Q: A phenylalanine sits in a loop of the target, a DUF433 domain-containing protein from Rhodohalobacter, at a site formed by loops and helices. The binder is a nanobody, numbered sequentially rather than by an antibody scheme.

Target: MAPGNNPIEKRKDVLGGTPVFKSTRVPVSTFFEYLELGHTINDFLNDFPTVSREQAIQVLEKFKDQLLQPQ

Starting nanobody: QVQLVESGGGSVQPGESLRLSCQASGRISSINIMAWYRQAPGKQRELVARIIGSRLTEYGDSAWGRFTISRDNTRNTVYLQMTSLNVEDTAVYYCNGDNRYGDADDEPVDYWGRGTQVTVSS

Predicted complex (target, then binder):
Amino acid sequence: MAPGNNPIEKRKDVLGGTPVFKSTRVPVSTFFEYLELGHTINDFLNDFPTVSREQAIQVLEKFKDQLLQPQ
Amino acid sequence: QVQLVESGGGSVQPGESLRLSCQASGRISSINIMAWYRQAPGKQRELVARIIGSRLTEYGDSAWGRFTISRDNTRNTVYLQMTSLNVEDTAVYYCNGDNRYGDADDEPVDYWGRGTQVTVSS
């Protein structure tokens, strides 16, 4: 994952510091809850249009990269 | 600007069912969170059910297992299906819309209906 392109943001004035998609108030956890229930990325983006497809994919890529890193 | 109008309230006997509707004057697809609250005489307003986006549901303790919230964006309507009603469910039921999961630059805005009375008595 490229440095400096973080799709996730934590700000004290946004939902008490809950991790959100950058420049939104949408919790990243809400995205994963959609997926855990079997809904599509498109279902999520339709319901939360302030999140771009690029941001949603970047979140998935971020966690994929973290899992693939050697320990 | 969104206006919310509840309907479907009324008087029923214990064990019966009711379906509440909340009709919006604007498009509810722009409101990330819709909810039902209720307030019985002498009590504080309490959460009954919440739907986040169109898929994630949460229920207050009083509603668990008996009530179902759903949302139809094409009809600009939110529903509360209530079953196994008992006298403790007697309250004014309010529809609520909330944009807390919106754009970071927008201030969150609450929308409230005027409420619909549900009375459960034998």

How does the nanobody meet that site?

A: The phenylalanine is target Phe48, which all three CDRs approach. CDR2 also lies against the target's helical Glu33, Tyr34, Asp43 and Asp47, while CDR3 follows its loop residues Leu15 and Ser23 to Pro27. Every structure and binding outcome here is computed, not measured. Each variant carries substitutions in the nanobody and is compared with the reference, the best design so far.

Q: Are Arg55→Asp and Ala104→Val tolerated without loss of affinity?

A: In CDR2, Arg55 packs against target Tyr34 and His39 and forms a salt bridge with Asp43. In CDR3, Ala104 rests on target Ser23 and Thr24, bonding backbone to backbone with Ser23. Yes, predicted affinity is about unchanged, and the reference stays. Asp55 trades the bridge for a hydrogen bond to target His39, and Val104 keeps the packing but loses the bond. Binder Gly102 loses its bond to target Arg25, while binder Arg75 gains a bridge to target Asp47, so gains may offset losses.

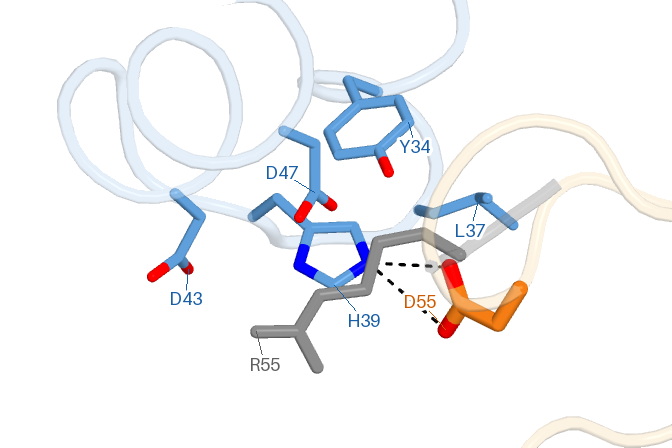
Arg55→Asp near target Tyr34, His39 and Asp43, with the old side chain gray, the new one orange and target residues blue. Only one of the repeated predictions is pictured each time, with dashes for its possible hydrogen bonds; only those that persist from model to model count as bonds in the text.

Q: Could Gly53→Ser with Pro108→Leu weaken the interaction?

A: Gly53 in CDR2 grazes target Tyr34, Asp47 and Phe48, and Pro108 in CDR3 leans on target Arg25. Yes, the prediction is weaker binding. Leu108 still meets Arg25 and Ser53 presses on Asp47 and Phe48, but binder Ser54 loses its backbone hydrogen bonds to Tyr34 and Asp47. A side chain at 53 may push CDR2 out of place.

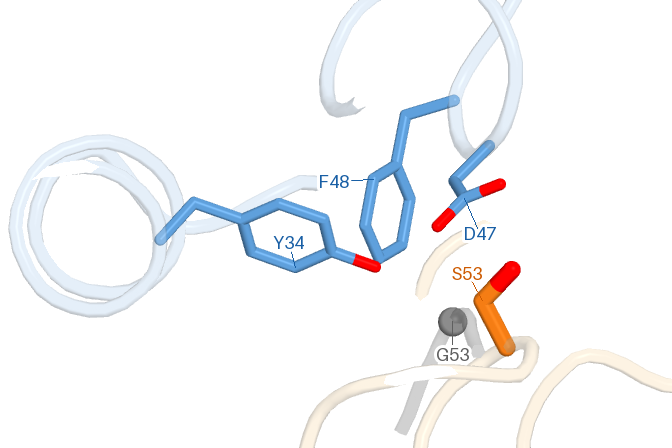
Gly53→Ser beside target Tyr34, Asp47 and Phe48.

Q: Give me a call on Ser54→Met with Gly102→Leu: keep, cut, or indifferent?

A: Ser54 hydrogen-bonds to target Tyr34 and Asp47, and Gly102 pairs its backbone with that of target Arg25. Cut; predicted binding worsens sharply, with no reliable docking. Methionine lacks serine's hydroxyl, and leucine restricts a backbone that glycine leaves flexible. Either could be responsible.

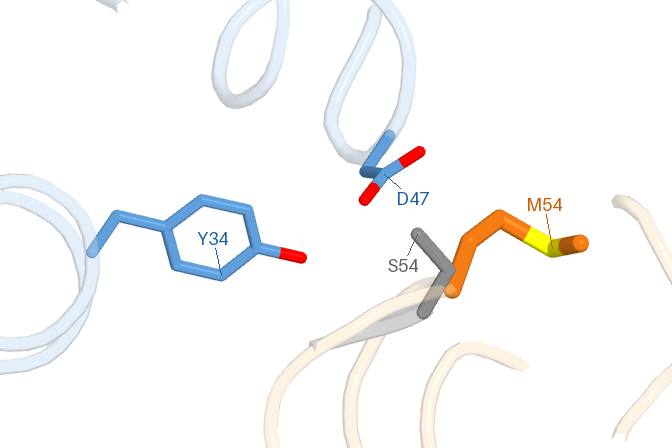
Ser54→Met beside target Tyr34 and Asp47.

Q: Following Tyr101→Thr and Asp103→Asn in CDR3, how does the binder compare with the reference?

A: Tyr101 nestles among target Leu15, Val26, Pro27 and Phe48, while Asp103 skims target Ser23, Arg25 and Thr50. It is predicted to bind far worse, and its placement becomes uncertain. Threonine is probably too short to cover that hydrophobic patch, though Asn103 may contribute.

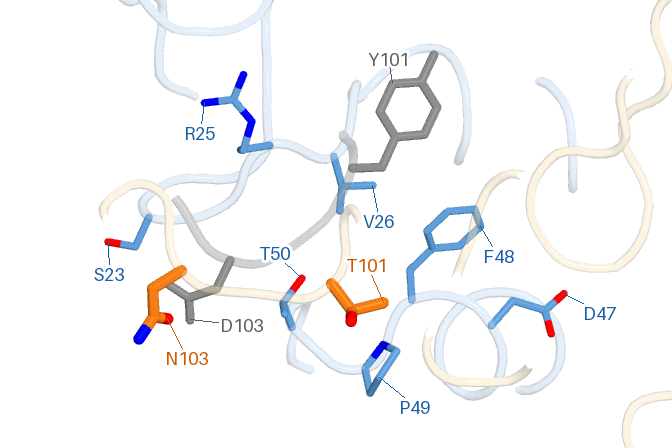
Tyr101→Thr and Asp103→Asn, overlaid on the reference pose, near target Arg25, Val26 and Phe48.

Q: Does affinity survive Arg100→Leu with Tyr101→Phe?

A: Arg100 lies against target Leu15 and makes a backbone hydrogen bond to target Arg25, and Tyr101 covers the hydrophobic patch. Yes, predicted affinity even improves, making this the reference. Both new residues keep the old contacts, so those don't explain the gain. Shedding a positive charge near Arg25 may help, but neither substitution is seen alone.

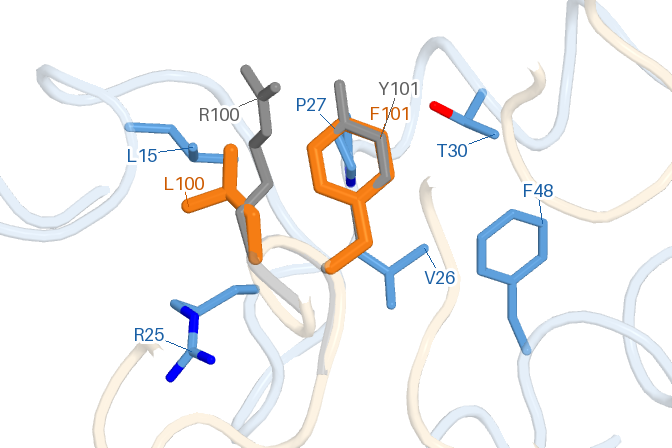
Arg100→Leu and Tyr101→Phe against target Leu15, Arg25, Pro27 and Phe48.

Q: Might Leu56→Tyr with Glu107→Asn loosen the hold on the target?

A: Leu56 in CDR2 sits on the target helix at Glu33 and Tyr34, and Glu107 in CDR3 only brushes target Arg25. Yes, predicted binding falls steeply, leaving no dependable pose. Since Glu107 does so little at the interface, the likelier cause is a ring too bulky for that spot on the helix.

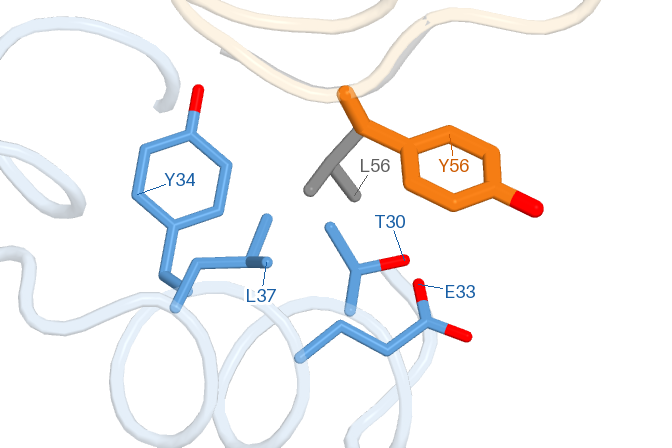
Leu56→Tyr, overlaid on the reference pose, near target Glu33, Tyr34 and Leu37.

Q: Keep, cut, or indifferent on Ile52→Leu with Leu56→Tyr?

A: Ile52 in CDR2 rests against target Phe48, and Leu56 against target Glu33 and Tyr34. Cut; modelled binding is much worse, with no settled complex. Tyr56 has now accompanied this result with different partners, which adds to the suspicion and leaves Leu52 hard to judge.

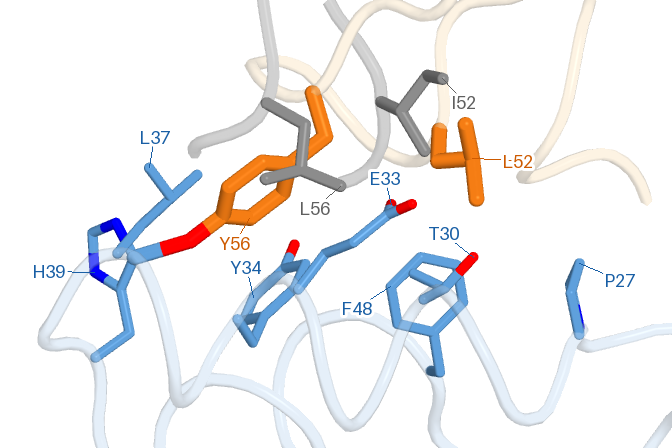
Ile52→Leu and Leu56→Tyr near target Glu33, Tyr34 and Phe48.

Q: Where do Gly53→Leu and Leu56→Ser leave the binder relative to the reference?

A: Gly53 lies close to target Tyr34, Asp47 and Phe48, with Leu56 on the target helix. Far behind in predicted binding, and without a trustworthy orientation. Leucine may crowd the space at 53, while serine offers little nonpolar surface at 56.

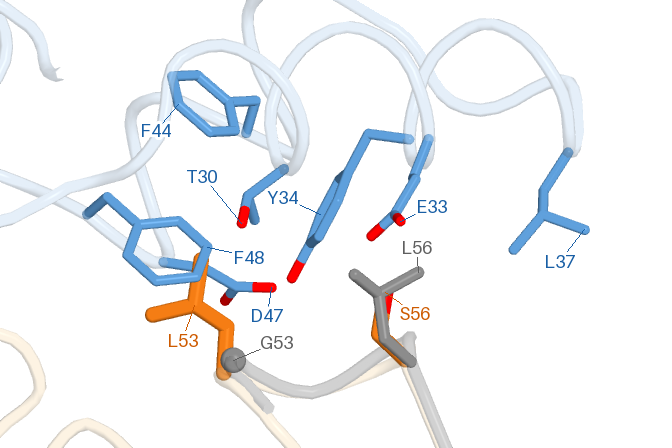
Gly53→Leu and Leu56→Ser, overlaid on the reference pose, near target Tyr34, Asp47 and Phe48.

Q: Are Gly53→Tyr and Leu56→Gln tolerated?

A: Again, Gly53 makes only glancing contact and Leu56 covers target Glu33 and Tyr34. No, much of the predicted affinity is lost, along with any clear pose. A ring probably finds no room at 53, and a polar amide may be a poor substitute for leucine.

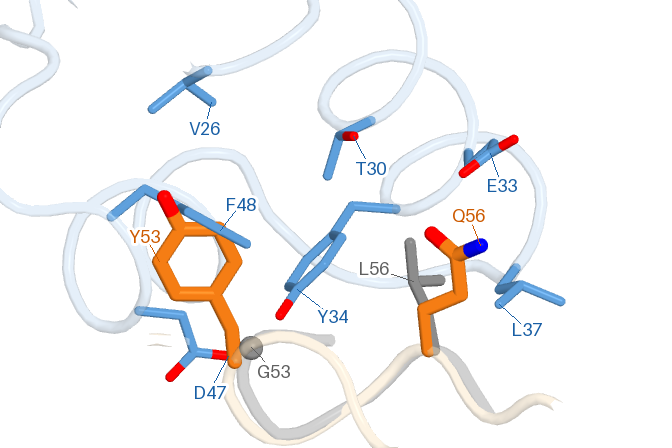
Gly53→Tyr and Leu56→Gln, overlaid on the reference pose, near target Glu33, Tyr34 and Phe48.

Q: Could Arg55→Glu with Asp103→Trp weaken binding?

A: Arg55 touches target Tyr34 and His39 and bridges to Asp43, while Asp103 now has a backbone hydrogen bond to target Arg25. Yes, greatly, by the prediction, and the docking becomes unreliable. Glutamate could repel Asp43, but an earlier variant tolerates an acid at 55, so tryptophan's bulk is at least as plausible a cause.

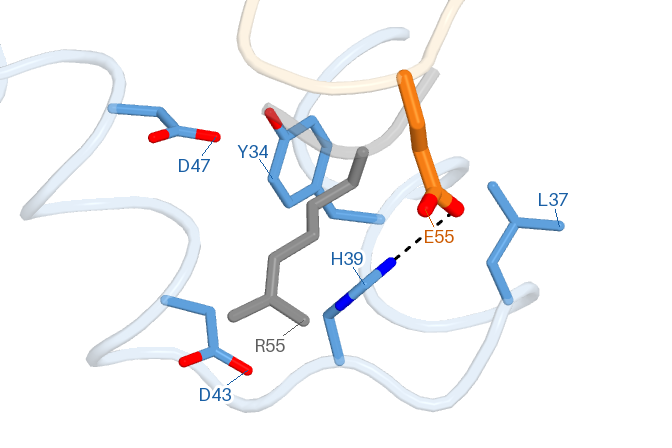
Arg55→Glu near target Tyr34, His39 and Asp43.

Q: What is the call on Ser29→Tyr with Phe101→Met?

A: Ser29 in CDR1 just reaches target Pro49, and Phe101 spans target Leu15, Val26, Pro27 and Phe48. Cut; predicted binding worsens. Tyr29 finds no lasting contact, and Met101 keeps the rest of the patch but loses Leu15. A flexible hydrophobic chain seems to replace a ring only partly.

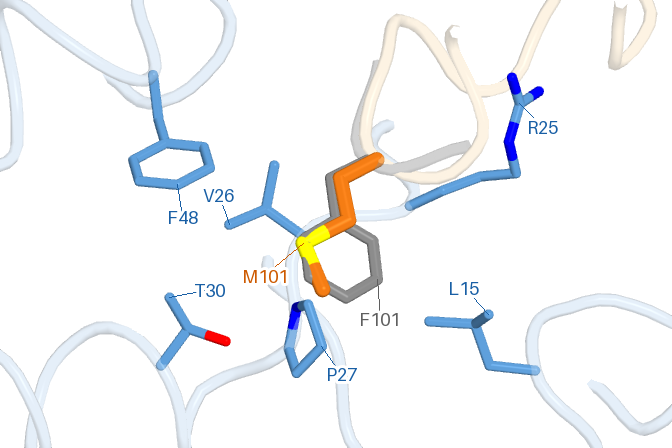
Phe101→Met among target Leu15, Val26, Pro27 and Phe48.

Q: How does a variant with Asn32→His and Phe101→Gly compare?

A: Asn32 in CDR1 touches target Phe48, as does Phe101 within the hydrophobic patch. It is expected to bind far worse, with no convincing placement. Glycine removes the ring entirely, which could account for the loss and mask any effect of His32.

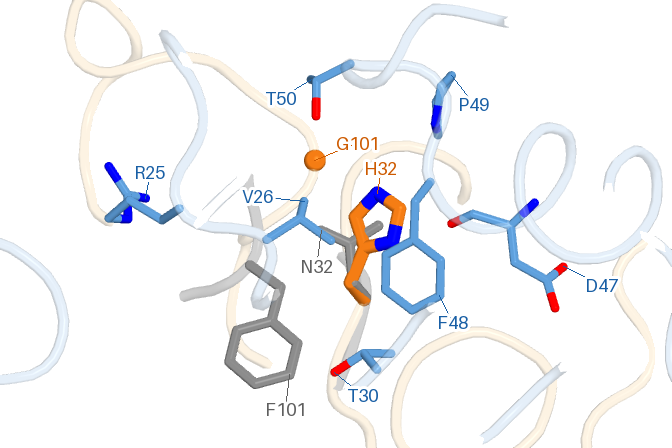
Asn32→His and Phe101→Gly, overlaid on the reference pose, near target Val26 and Phe48.

Q: Does affinity hold with Asn32→Phe and Leu100→Ile?

A: Asn32 abuts target Phe48, and Leu100 meets target Leu15 and bonds to Arg25. No, predicted affinity drops heavily and the pose is uncertain. Phe32 may crowd Phe48, or isoleucine's branching next to the backbone may disturb CDR3.

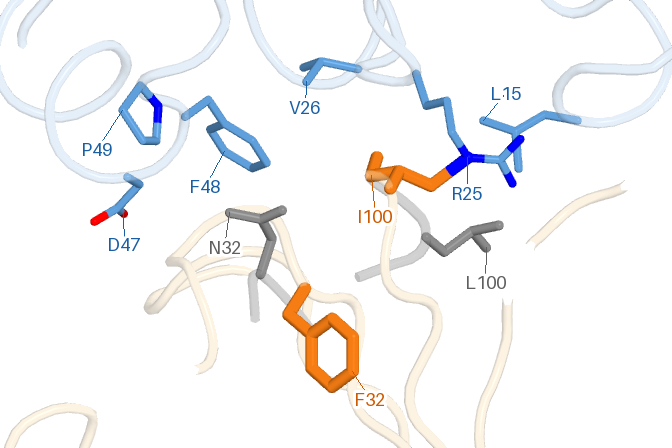
Asn32→Phe and Leu100→Ile near target Leu15, Arg25 and Phe48.

Q: Would Gly53→Asn with Leu100→Phe weaken the interaction?

A: Gly53 borders target Tyr34, Asp47 and Phe48, and Leu100 lies by target Leu15 and Arg25. Yes, the computed interaction is far weaker, with no firm pose. Each side chain tried at 53 accompanies a loss, suggesting a tight space, although Phe100 could also be too large.

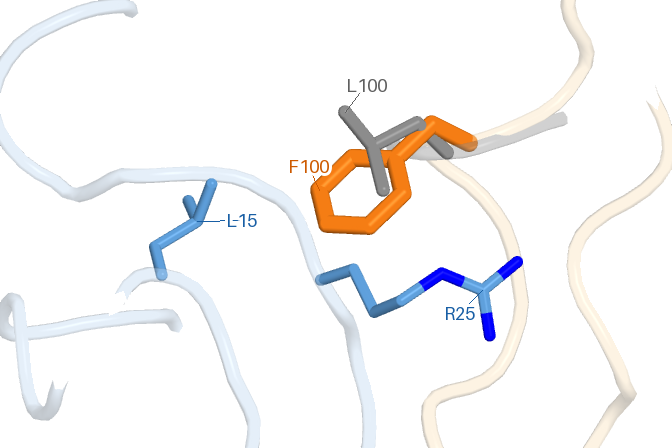
Leu100→Phe beside target Leu15 and Arg25.

Q: And Ile52→Val with Leu56→Arg: keep, cut, or indifferent?

A: Ile52 contacts target Phe48, and Leu56 contacts target Glu33 and Tyr34. Cut; predicted binding is much poorer and no arrangement is credible. Arginine could in principle pair with Glu33, but this spot seems to prefer a compact hydrophobe. Valine may also fall short of Phe48.

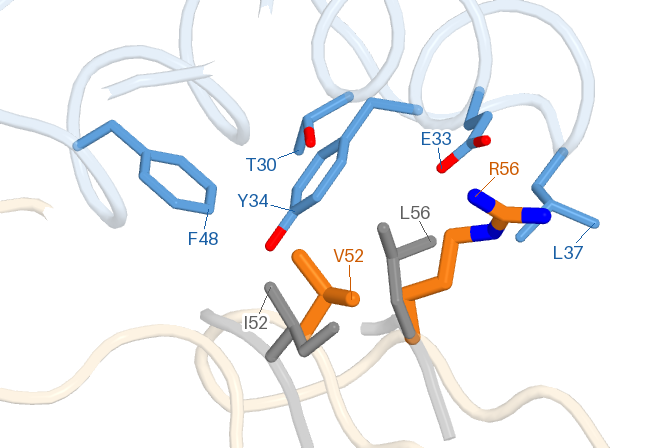
Ile52→Val and Leu56→Arg near target Glu33, Tyr34 and Phe48.

Q: After Leu56→Ile and Leu100→Gln, how does binding compare?

A: Leu56 rests on the target helix, and Leu100 on target Leu15 with its bond to Arg25. The variant is predicted to bind comparably, so the reference stays. Both substitutions preserve those contacts. Isoleucine matches leucine's size and nonpolar character, and glutamine's fit suggests that position 100 needn't be strictly hydrophobic.

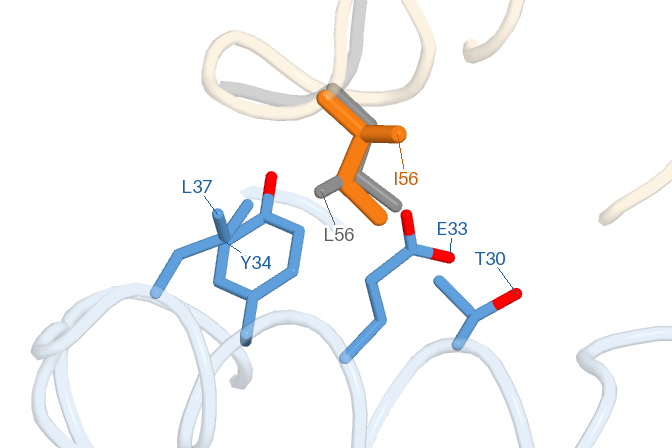
Leu56→Ile against target Thr30, Glu33 and Tyr34.

Q: Are Phe101→Tyr and Asp103→Ala tolerated without loss of affinity?

A: Phe101 fills the target's hydrophobic patch, and Asp103 makes its backbone bond to target Arg25. Yes, and predicted affinity rises, so this becomes the reference. Both positions keep their contacts, and binder Asn73 gains a hydrogen bond to target Asp47. Position 103 apparently needs no carboxylate, and either ring fits at 101, though which substitution brings the gain is unclear.

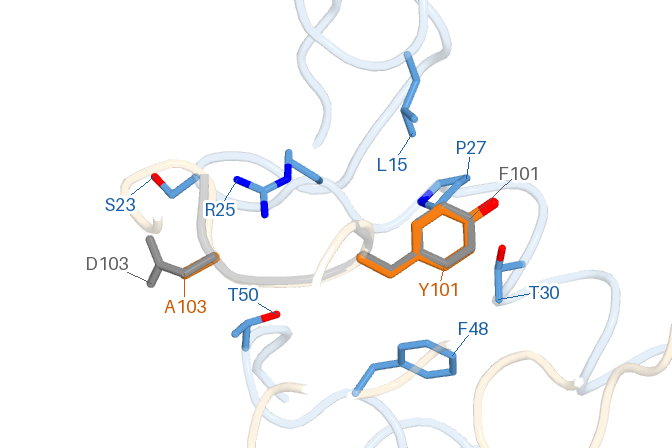
Phe101→Tyr and Asp103→Ala near target Leu15, Ser23, Arg25 and Phe48.

Q: Could Ile52→Met with Tyr101→Lys weaken binding?

A: Both residues touch target Phe48, and Tyr101 also covers target Leu15, Val26 and Pro27. Yes, severely in the prediction, which gives no secure pose. Lysine brings charge to a nonpolar patch, a likely penalty, while Met52's share is unknown.

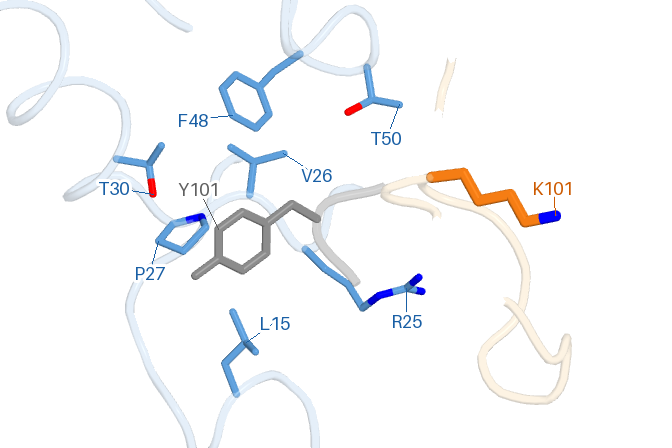
Tyr101→Lys, overlaid on the reference pose, among target Leu15, Val26, Pro27 and Phe48.

Q: Give me a call on Glu107→Pro with Pro108→Leu.

A: In this reference, Glu107 has no consistent target contact and Pro108 only grazes target Arg25. Keep; predicted binding improves, and this is the new reference. Pro107 brushes Arg25, Leu108 packs against it, and binder Ala104 gains a backbone hydrogen bond to it. Moving the proline may shape CDR3 around that arginine. Leu108 also appears in the weaker Ser53 variant, so either Ser53 causes that loss or the leucine depends on its surroundings.

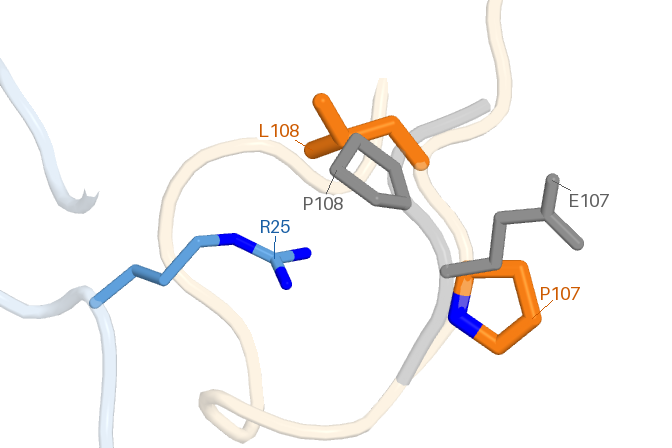
Glu107→Pro and Pro108→Leu beside target Arg25.

Q: Which design is best overall?

A: That last variant, which differs from the start by Arg100→Leu, Asp103→Ala, Glu107→Pro and Pro108→Leu, all in CDR3. It is predicted to bind far better than the start, with a confidently modelled interface.

Final nanobody: QVQLVESGGGSVQPGESLRLSCQASGRISSINIMAWYRQAPGKQRELVARIIGSRLTEYGDSAWGRFTISRDNTRNTVYLQMTSLNVEDTAVYYCNGDNLYGAADDPLVDYWGRGTQVTVSS

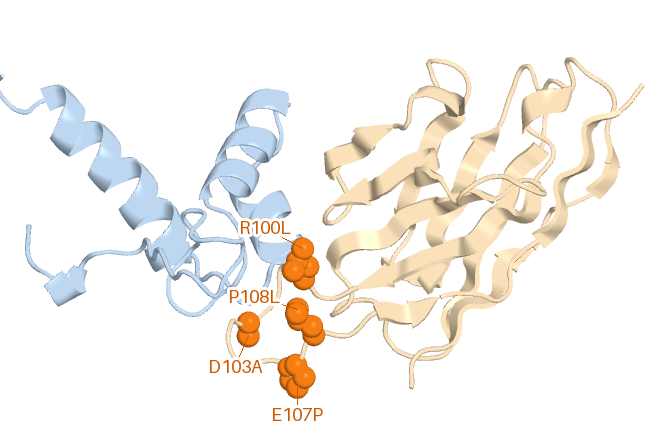
The whole final complex, with the target pale blue, the binder pale orange and side chains that differ from the start as orange spheres.

Q: What does this target want from a binder?

A: The predictions favor an aromatic ring, tyrosine or phenylalanine, at binder position 101, covering target Leu15, Val26, Pro27 and Phe48. Around it, CDR3 should wrap target Arg25 in backbone hydrogen bonds, as binder Asn99, Leu100, Gly102, Ala103, Ala104 and Asp106 do in the final model. That goes with leucine or glutamine at 100, small residues at 102 and 103, and proline then leucine at 107 and 108.

In CDR2, they favor glycine at 53, serine at 54 for bonding to target Tyr34 and Asp47, and leucine or isoleucine at 56 against the target helix. Binder Asn32 and Ile52 are best left against target Phe48, while binder Arg55's bridge to target Asp43 appears replaceable. Because substitutions come in pairs, single positions are judged by inference, but the predictions argue against any side chain at 53, aromatic or polar residues at 56, bulk at 102 or 103, and losing the ring at 101.